Client: The target is the DUF5666 domain-containing protein from Bacteria candidate phyla.

Target sequence: MTLATVPAQAAAVSLLLPQTRTGTVQSVRPVDIHGDRYLDLAVSLDDPGSAPVVGRVGAMECPPDLKPGDRVSLRFTMGVITSVSRA

Starting nanobody, numbered sequentially along its chain: QVQLQESGGGLVQPGGSLRLSCAASGFTFDDDYMYWVRQAPEKGLEWVSTINYDGEDTYYKDSVKGRFTVSRDNAKNTLYLQMNSLKPEDAAQYYCAKNLSKNWYYGIELLSRGQGTQVTVSS

Here is the predicted structure of the unmutated complex.
């Protein structure tokens, strides 16, 4: 299945399938939940016309000092961002 | 459970304006990103706009930038879309929507959305 092929009807790209996508960080908000550190991320994927993907990712699953404008590679499993690396 | 009710659609001439509203209940509204999506007849769902949980970050499909403004009033659990300079290609059923989980993104067709409100643009 190709993830780059979306009908002109603006059908959403299915991120439920295991995949890696690249994009640009739009926002990073640190969150602490009972001592566990997370980042709330919004990332604009390189595909034009797509909504920014949003997710809460463990801080240890992300590069240090992630900030808006950074280029990233996102790993998705079951629609969840499971890791973030610099692209 | 989650309830989203859109309103404010109608018939407008090209160049006109409409303001859509979405009343939300059944979840913690100020914790979620909110979305506007639309669907024209015999077309798939199309993303229009996204706003983060406190309203400080907004994102738009390129074709509506500068014409549409998304906003939210978290005290009223309400999402808005101000649509100016409407064009025939903007005619569609408009839905407000949210992710199934704030930690997950399932794609546009898997968002939880309301019944929609019809926008018709004709001269």
């Amino acid at each position: 299945m190709t993830l780059a092929t979306v009908p002109a009807q603006a059908a959403a790209v299915s991120l439920l399938l295991p995949q890696t996508r690249t994009g640009t960080v739009q926002s990073v908000r640190p969150v602490d939940i009972h001592g566990d550190r997370y980042l709330d991320l919004a990332v604009s994927l390189d595909d034009p016309g797509s909504a920014p993907v949003v997710g809460r990712v463990g801080a240890m699953e992300c590069p240090p000092d992630l900030k808006p404008g950074d280029r990233v590679s996102l790993r998705f499993t079951m629609g969840v961002i499971t890791s973030v690396s610099r692209a | 459970q989650v309830q989203l009710q859109e309103s404010g659609g109608g018939l407008v001439q090209p160049g006109g304006s409409l303001r859509l509203s979405c009343a939300a209940s059944g979840f913690t509204f100020d914790d979620d990103y909110m979305y506007w999506v639309r669907q024209a007849p015999e077309k798939g769902l199309e993303w229009v706009s996204t706003i983060n949980y406190d309203g400080e970050d907004t994102y738009y499909k390129d074709s509506v930038k500068g014409r549409f403004t998304v906003s939210r009033d978290n005290a009223k659990n309400t999402l808005y879309l101000q649509m100016n300079s409407l064009k025939p290609e903007d005619a569609a059923q408009y839905y407000c929507a949210k992710n199934l989980s704030k930690n997950w993104y399932y794609g546009i067709e898997l968002l939880s959305r309301g019944q929609g409100t019809q926008v018709t643009v004709s001269s």

Consultant: Every structure and outcome here is a computed prediction, not a laboratory measurement.

Client: In which direction does Y53F push binding?

Consultant: Downward, by prediction. Y53, in the binder's CDR2 loop, hydrogen-bonds to target D40. Phenylalanine keeps the ring but lacks the hydroxyl, and the design has no reliable pose, which suggests that bond matters.

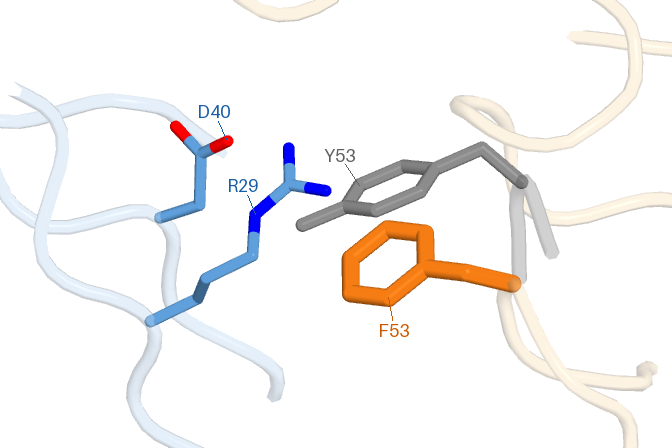
Y53F near target R29 and D40, with the old side chain gray, the new one orange and target residues blue. Here and below, any dashes link polar atoms that lie close in one sampled model; only those that persist from model to model count as bonds in the text.

Client: Is T50F/E109V expected to keep, gain or lose binding?

Consultant: Likely to lose a great deal. T50 in CDR2 grazes target A51 and P52, and E109 in CDR3 grazes target A12. The edited binder cannot be placed confidently. Crowding by the ring or loss of the charge could be responsible.

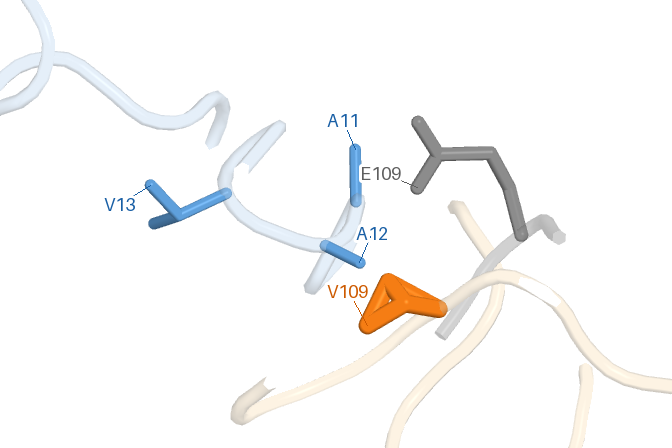
E109V, laid onto the parent's pose, near target A11, A12 and V13.

Client: Could K102M weaken the interaction?

Consultant: Unlikely; it is predicted to stay similar. Neither lysine nor methionine at this CDR3 position holds a lasting target contact, so the charge appears dispensable. Edits that only tie are not carried forward.

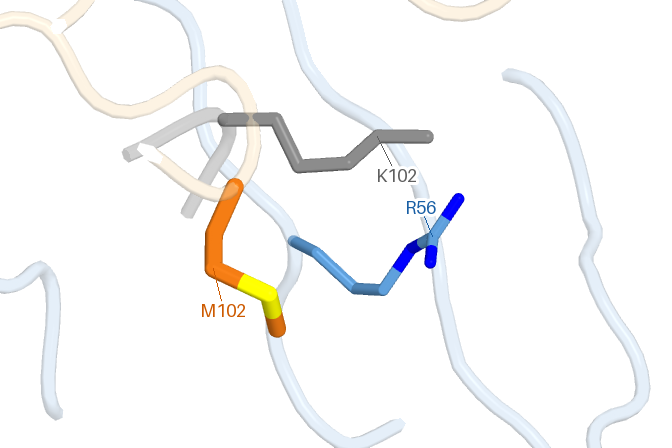
K102M near target R56.

Client: Which way does N52S/N103G push binding?

Consultant: Downward, in the prediction. Binder N52 brushes target R29, and binder N103 brushes target G55 and R56. With both shortened, no dependable pose emerges. Such faint contacts do not explain the loss.

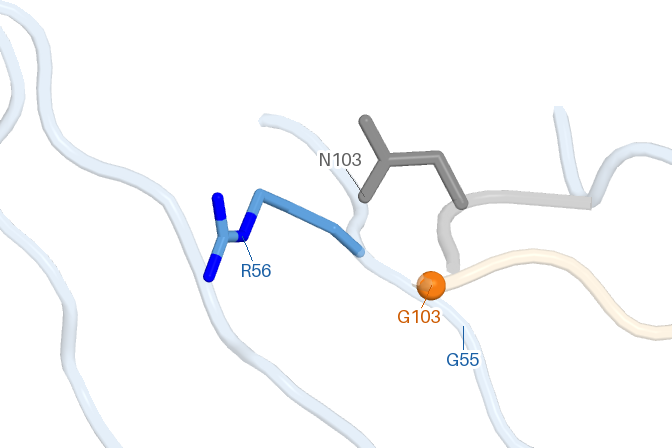
N103G beside target G55 and R56.

Client: Should Y106I keep, gain or lose binding?

Consultant: It is expected to keep it. Y106 in CDR3 rests against target L16 and G79, whereas isoleucine only skims target A11 and G79. The ring's packing seems to add little in this pose.

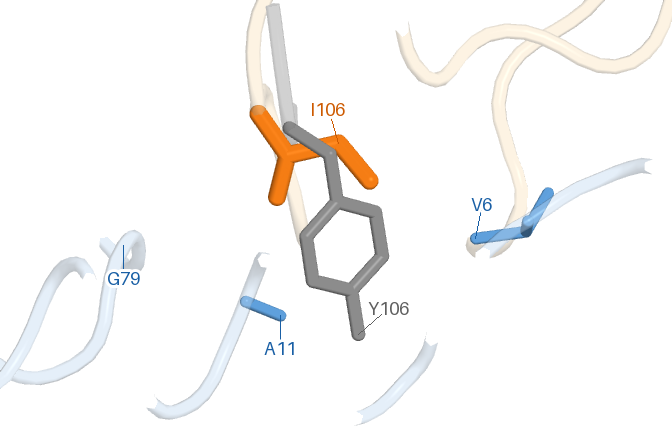
Y106I near target V6, A11 and G79, with the old binder laid onto the new pose.

Client: Could Y35K weaken the interaction?

Consultant: Yes, the predicted loss is large. Y35 in CDR1 lies against target A51, and with lysine the binder's placement becomes uncertain. A flexible, charged side chain is probably a poor substitute for a ring beside that nonpolar residue.

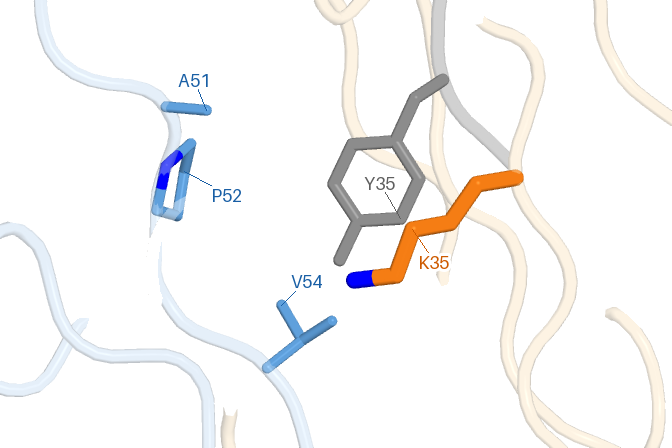
Y35K near target A51, P52 and V54.

Client: In which direction does Y33F/E109S move binding?

Consultant: Downward, as modelled. Y33 in CDR1 sits against target V54, and binder E109 lightly touches target A12. The design removes the tyrosine's hydroxyl and the glutamate's charge, and has no convincing pose. Either edit could be the cause.

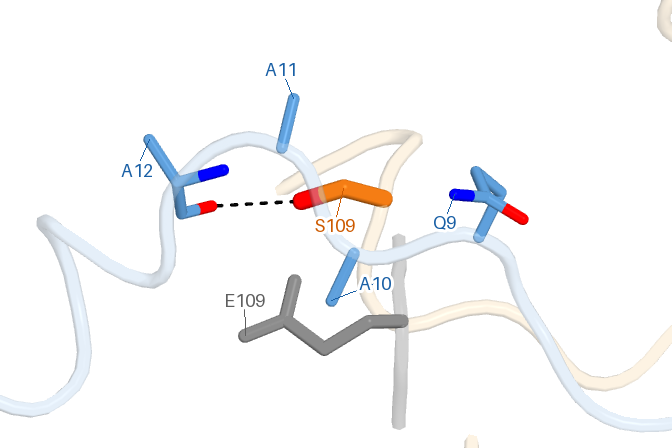
E109S near target Q9, A10, A11 and A12.

Client: Is G107D expected to keep, gain or lose binding?

Consultant: Likely to keep it. G107 in CDR3 has no stable contact. Aspartate just reaches target L15, and binder W104 adds packing against target L16 and G79, without evident benefit.

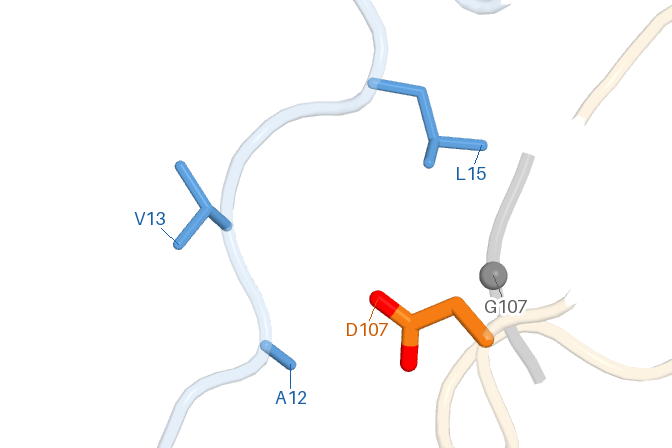
G107D near target A12, V13 and L15.

Client: Might N99H weaken the interaction?

Consultant: Unlikely; modelled binding stays similar. N99 in CDR3 grazes target V54, and histidine meets it more fully. The pose shifts, with binder Y105 gaining target G79 and binder W104 losing target V80, perhaps an even trade.

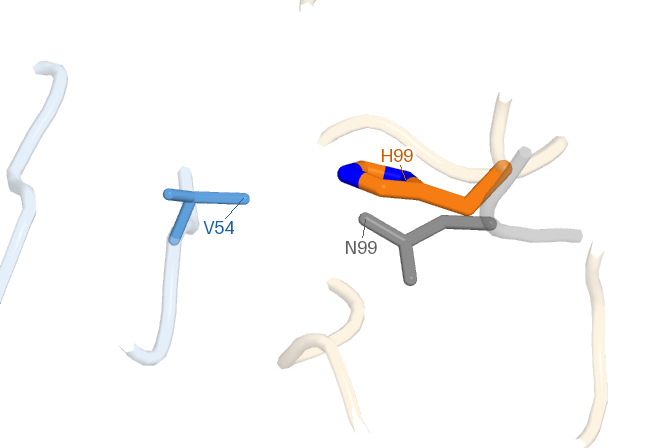
N99H beside target V54.

Client: Where does W104N/G107W push binding?

Consultant: Nowhere; the prediction stays put. Asparagine retains W104's contact with target V80. Unlike glycine, W107 hydrogen-bonds to the target's L15 backbone and lies against its L15, Q19, R21, L45 and F76. As the pose shifts, binder Y106 gains target V80 and binder Y105 loses target V53. More contact does not necessarily make a better design.

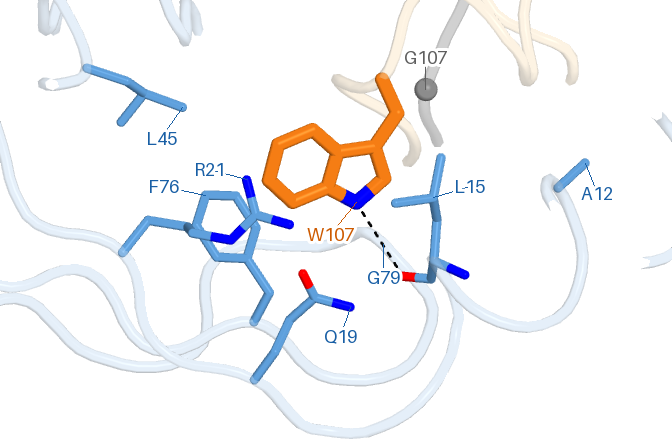
G107W among target L15, Q19, R21, L45 and F76.

Client: Would D57Y keep, gain or lose binding?

Consultant: It is expected to lose binding. D57 in CDR2 sits lightly against target S27 and R29, and tyrosine leaves no trustworthy pose. A small acid probably suits the neighboring arginine better than a bulky neutral ring does.

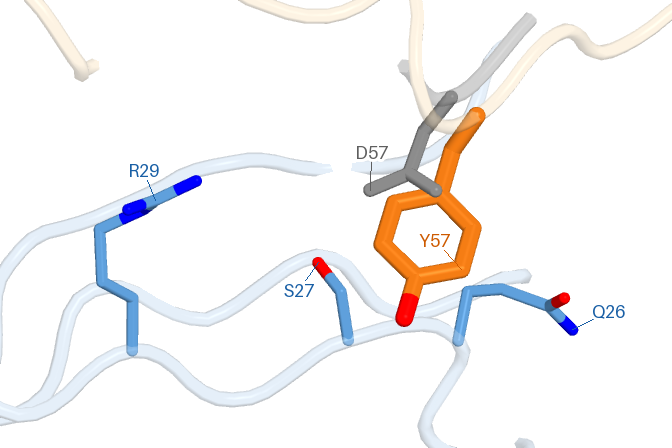
D57Y near target Q26, S27 and R29.

Client: Could W104G/Y105T weaken the interaction?

Consultant: Unlikely; it is predicted to strengthen it greatly, and this design replaces the start as the parent sequence. W104 leaned on target V80, whereas G104 makes a backbone-to-backbone hydrogen bond with target I81. Y105 lay against target L15 and V53, whereas T105 only skims target V53, V54, F76, G79 and V80.

The pose shifts: binder Y33 gains target G55, and binder Y35 and T50 gain target V54. Binder D54 loses its salt bridge to target R29, and binder Y59 leaves target Q26. Removing bulk plausibly lets CDR3 settle against the target's strands, though the credit belongs to the pair.

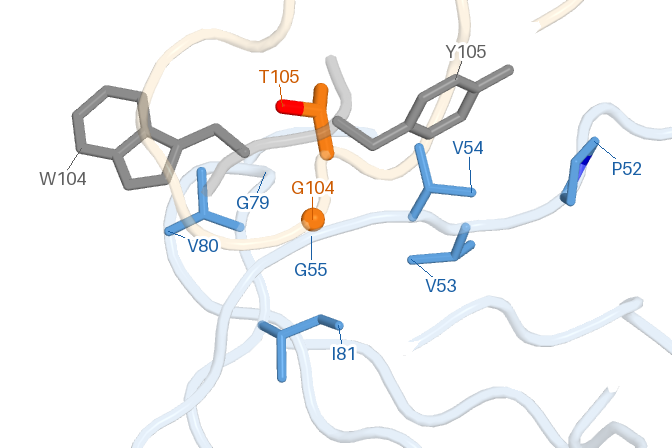
W104G/Y105T near target V53, V54, G79, V80 and I81.

Client: In which direction does K102G push binding from there?

Consultant: Downward, by prediction. Both residues bond backbone to backbone with target R56. However, binder L100 loses target V80, and binder Y59 replaces binder D57 in hydrogen-bonding to target S27. Since methionine was tolerated earlier, glycine's flexibility is a likelier cause than the missing charge.

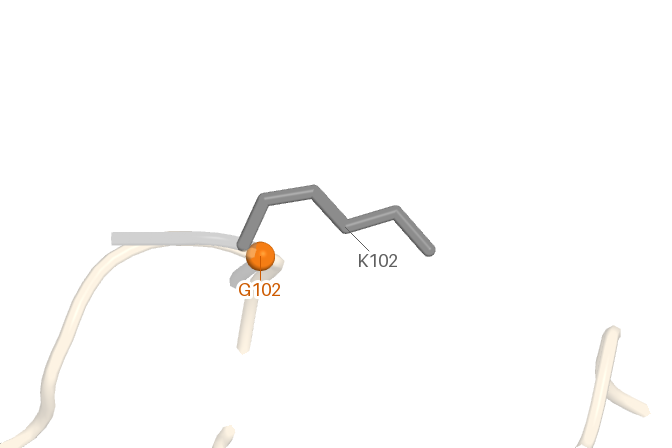
K102G, with no target residue close enough to be drawn.

Client: Is K102Y expected to keep, gain or lose binding?

Consultant: Likely to keep it. Tyrosine preserves the backbone bond with target R56 and also rests against that residue. Binder D54 regains target R29, while binder N103 trades a bond to the target's I81 backbone for packing against target V80. Position 102 seems to need a side chain, but no particular one. The parent sequence keeps lysine.

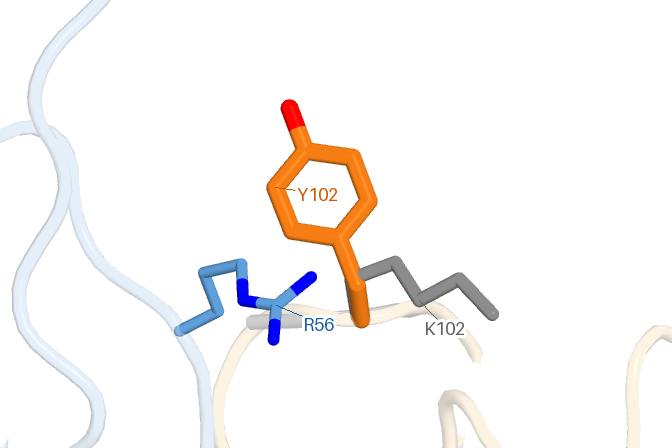
K102Y beside target R56.

Client: Could G104W weaken the interaction?

Consultant: Yes, it is predicted to weaken it sharply. Tryptophan contacts target L41, V53 through V57, and I81, and bonds to the target's R56 backbone, but glycine's backbone bond with target I81 disappears. Binder D54 and N103 gain contacts, while binder Y35, D57 and L100 lose target V54, S27 and V80 respectively. The ring may be too bulky to fit without disturbing its surroundings, which suggests its earlier removal mattered.

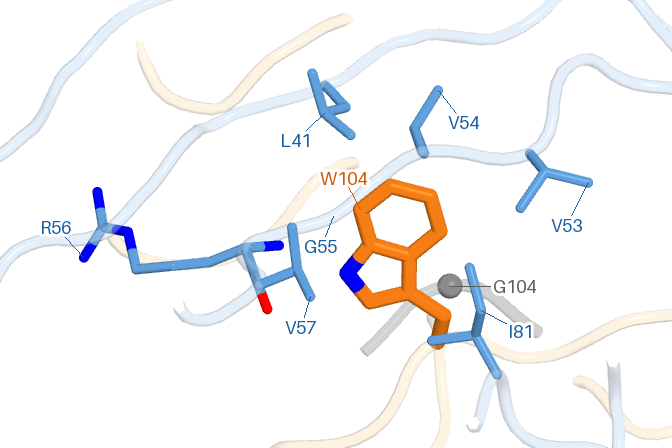
G104W among target L41, V53, V54, R56 and I81.

Client: Which way does G104M push binding?

Consultant: Upward, in the prediction, and the edit joins the parent sequence. Methionine keeps glycine's backbone bond with target I81, adds one with target R56, and nestles against target L41, V53, V54, G55 and I81. Binder D54 and Y59 recover target R29 and Q26. Binder N103 takes over target V80 from binder L100, giving up its own bond to target I81. A slim, flexible side chain apparently fills this hydrophobic site while allowing the backbone pairing that tryptophan disrupts.

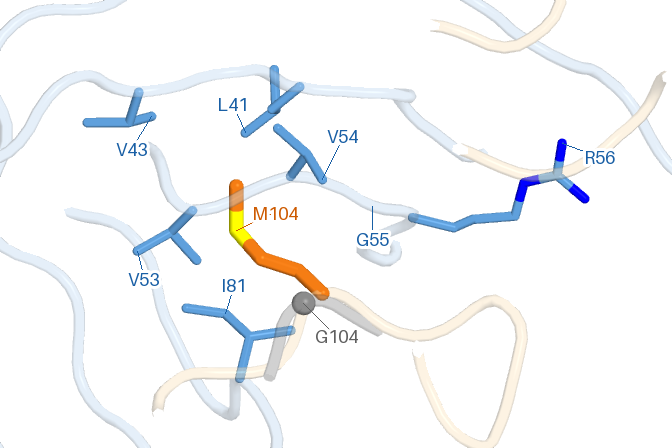
G104M among target L41, V43, V53, R56 and I81.

Client: Should D57N keep, gain or lose binding?

Consultant: It is expected to lose heavily. Binder D57 now hydrogen-bonds to target S27 and forms a salt bridge with target R29. Asparagine sustains neither, and binder Y59 loses target Q26. The two side chains are nearly the same size, so the negative charge is probably what counts, consistent with D57Y.

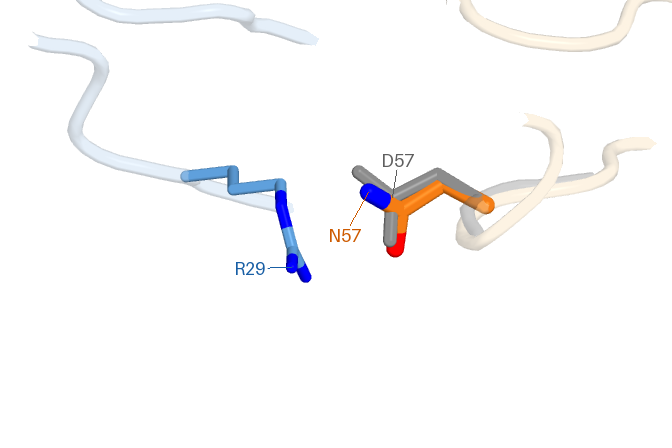
D57N near target R29, with the old binder laid onto the new pose.

Client: Might M104G/L110F weaken the interaction?

Consultant: Yes, modelled binding drops steeply. Glycine keeps the backbone bond with target I81 but gives up methionine's packing and its bond with target R56. In CDR3, L110 lies against target L15 and L16, while F110 meets target L15 and G79. Binder N103 and Y106 lose target V80 and Q19, despite new contacts from binder Y59 and S101. Undoing G104M probably explains part of the drop; phenylalanine's share is uncertain.

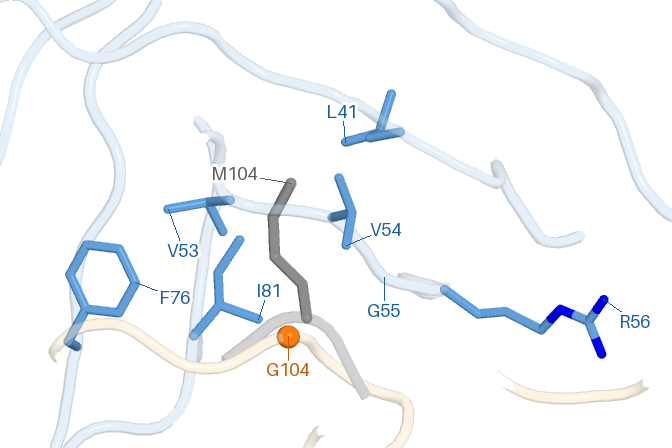
M104G near target L41, V53, R56, F76 and I81.

Client: In which direction does T105V push binding?

Consultant: Far downward, by prediction. Threonine only brushes target V53, V54, F76 and G79. Valine, with a methyl replacing the hydroxyl, presses against target V53, F76 and I81 and bonds backbone to backbone with target G79. But the pose shifts: binder Y33 leaves target G55 for target S27 and A42, binder T50 loses target V54, and binder D31 replaces binder D54 at target R29. Tighter local packing may come at the expense of the wider fit.

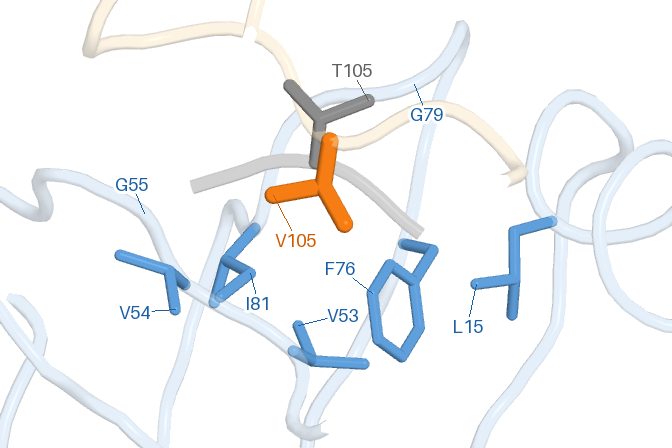
T105V near target V53, F76, G79 and I81.

Client: Which design comes out best overall?

Consultant: The one carrying W104M/Y105T relative to the start. It is predicted to bind far better, with a confidently modelled interface.

Final sequence: QVQLQESGGGLVQPGGSLRLSCAASGFTFDDDYMYWVRQAPEKGLEWVSTINYDGEDTYYKDSVKGRFTVSRDNAKNTLYLQMNSLKPEDAAQYYCAKNLSKNMTYGIELLSRGQGTQVTVSS

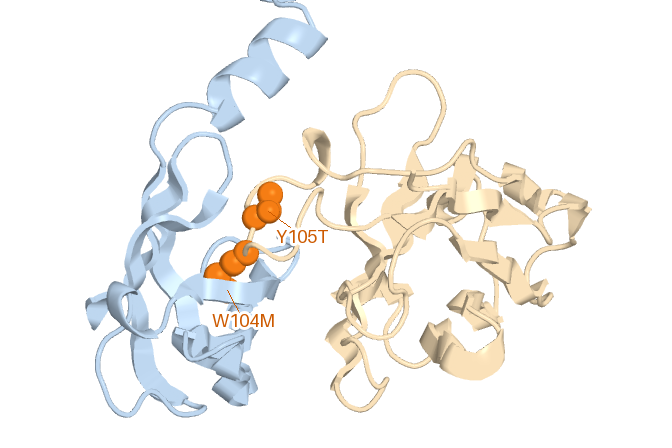
The whole final complex, with the target pale blue, the binder pale orange and the W104M/Y105T side chains as orange spheres.

Client: What does this target want from a binder?

Consultant: The predictions favor a CDR3 whose backbone pairs with target R56, I81 and G79, through binder positions 102, 104 and 106. They prefer flexible, hydrophobic methionine at 104, against target L41, V53 and I81, with small, polar threonine at 105. In the final pose, binder Y106 covers target L15, Q19, R21, L45 and F76, and binder L110 meets target L15 and L16.

In CDR2, they favor acids facing target R29, especially D57 alongside D54, and a tyrosine hydroxyl at 53 for target D40. Binder Y33, W47, T50 and Y59 supply packing along the target's S50 to G55 stretch.

They disfavor tryptophan at binder position 104, valine at 105, glycine at 102, lysine at 35 and loss of the charge at 57. Added contacts seem to help only when the backbone pairing and the wider fit survive.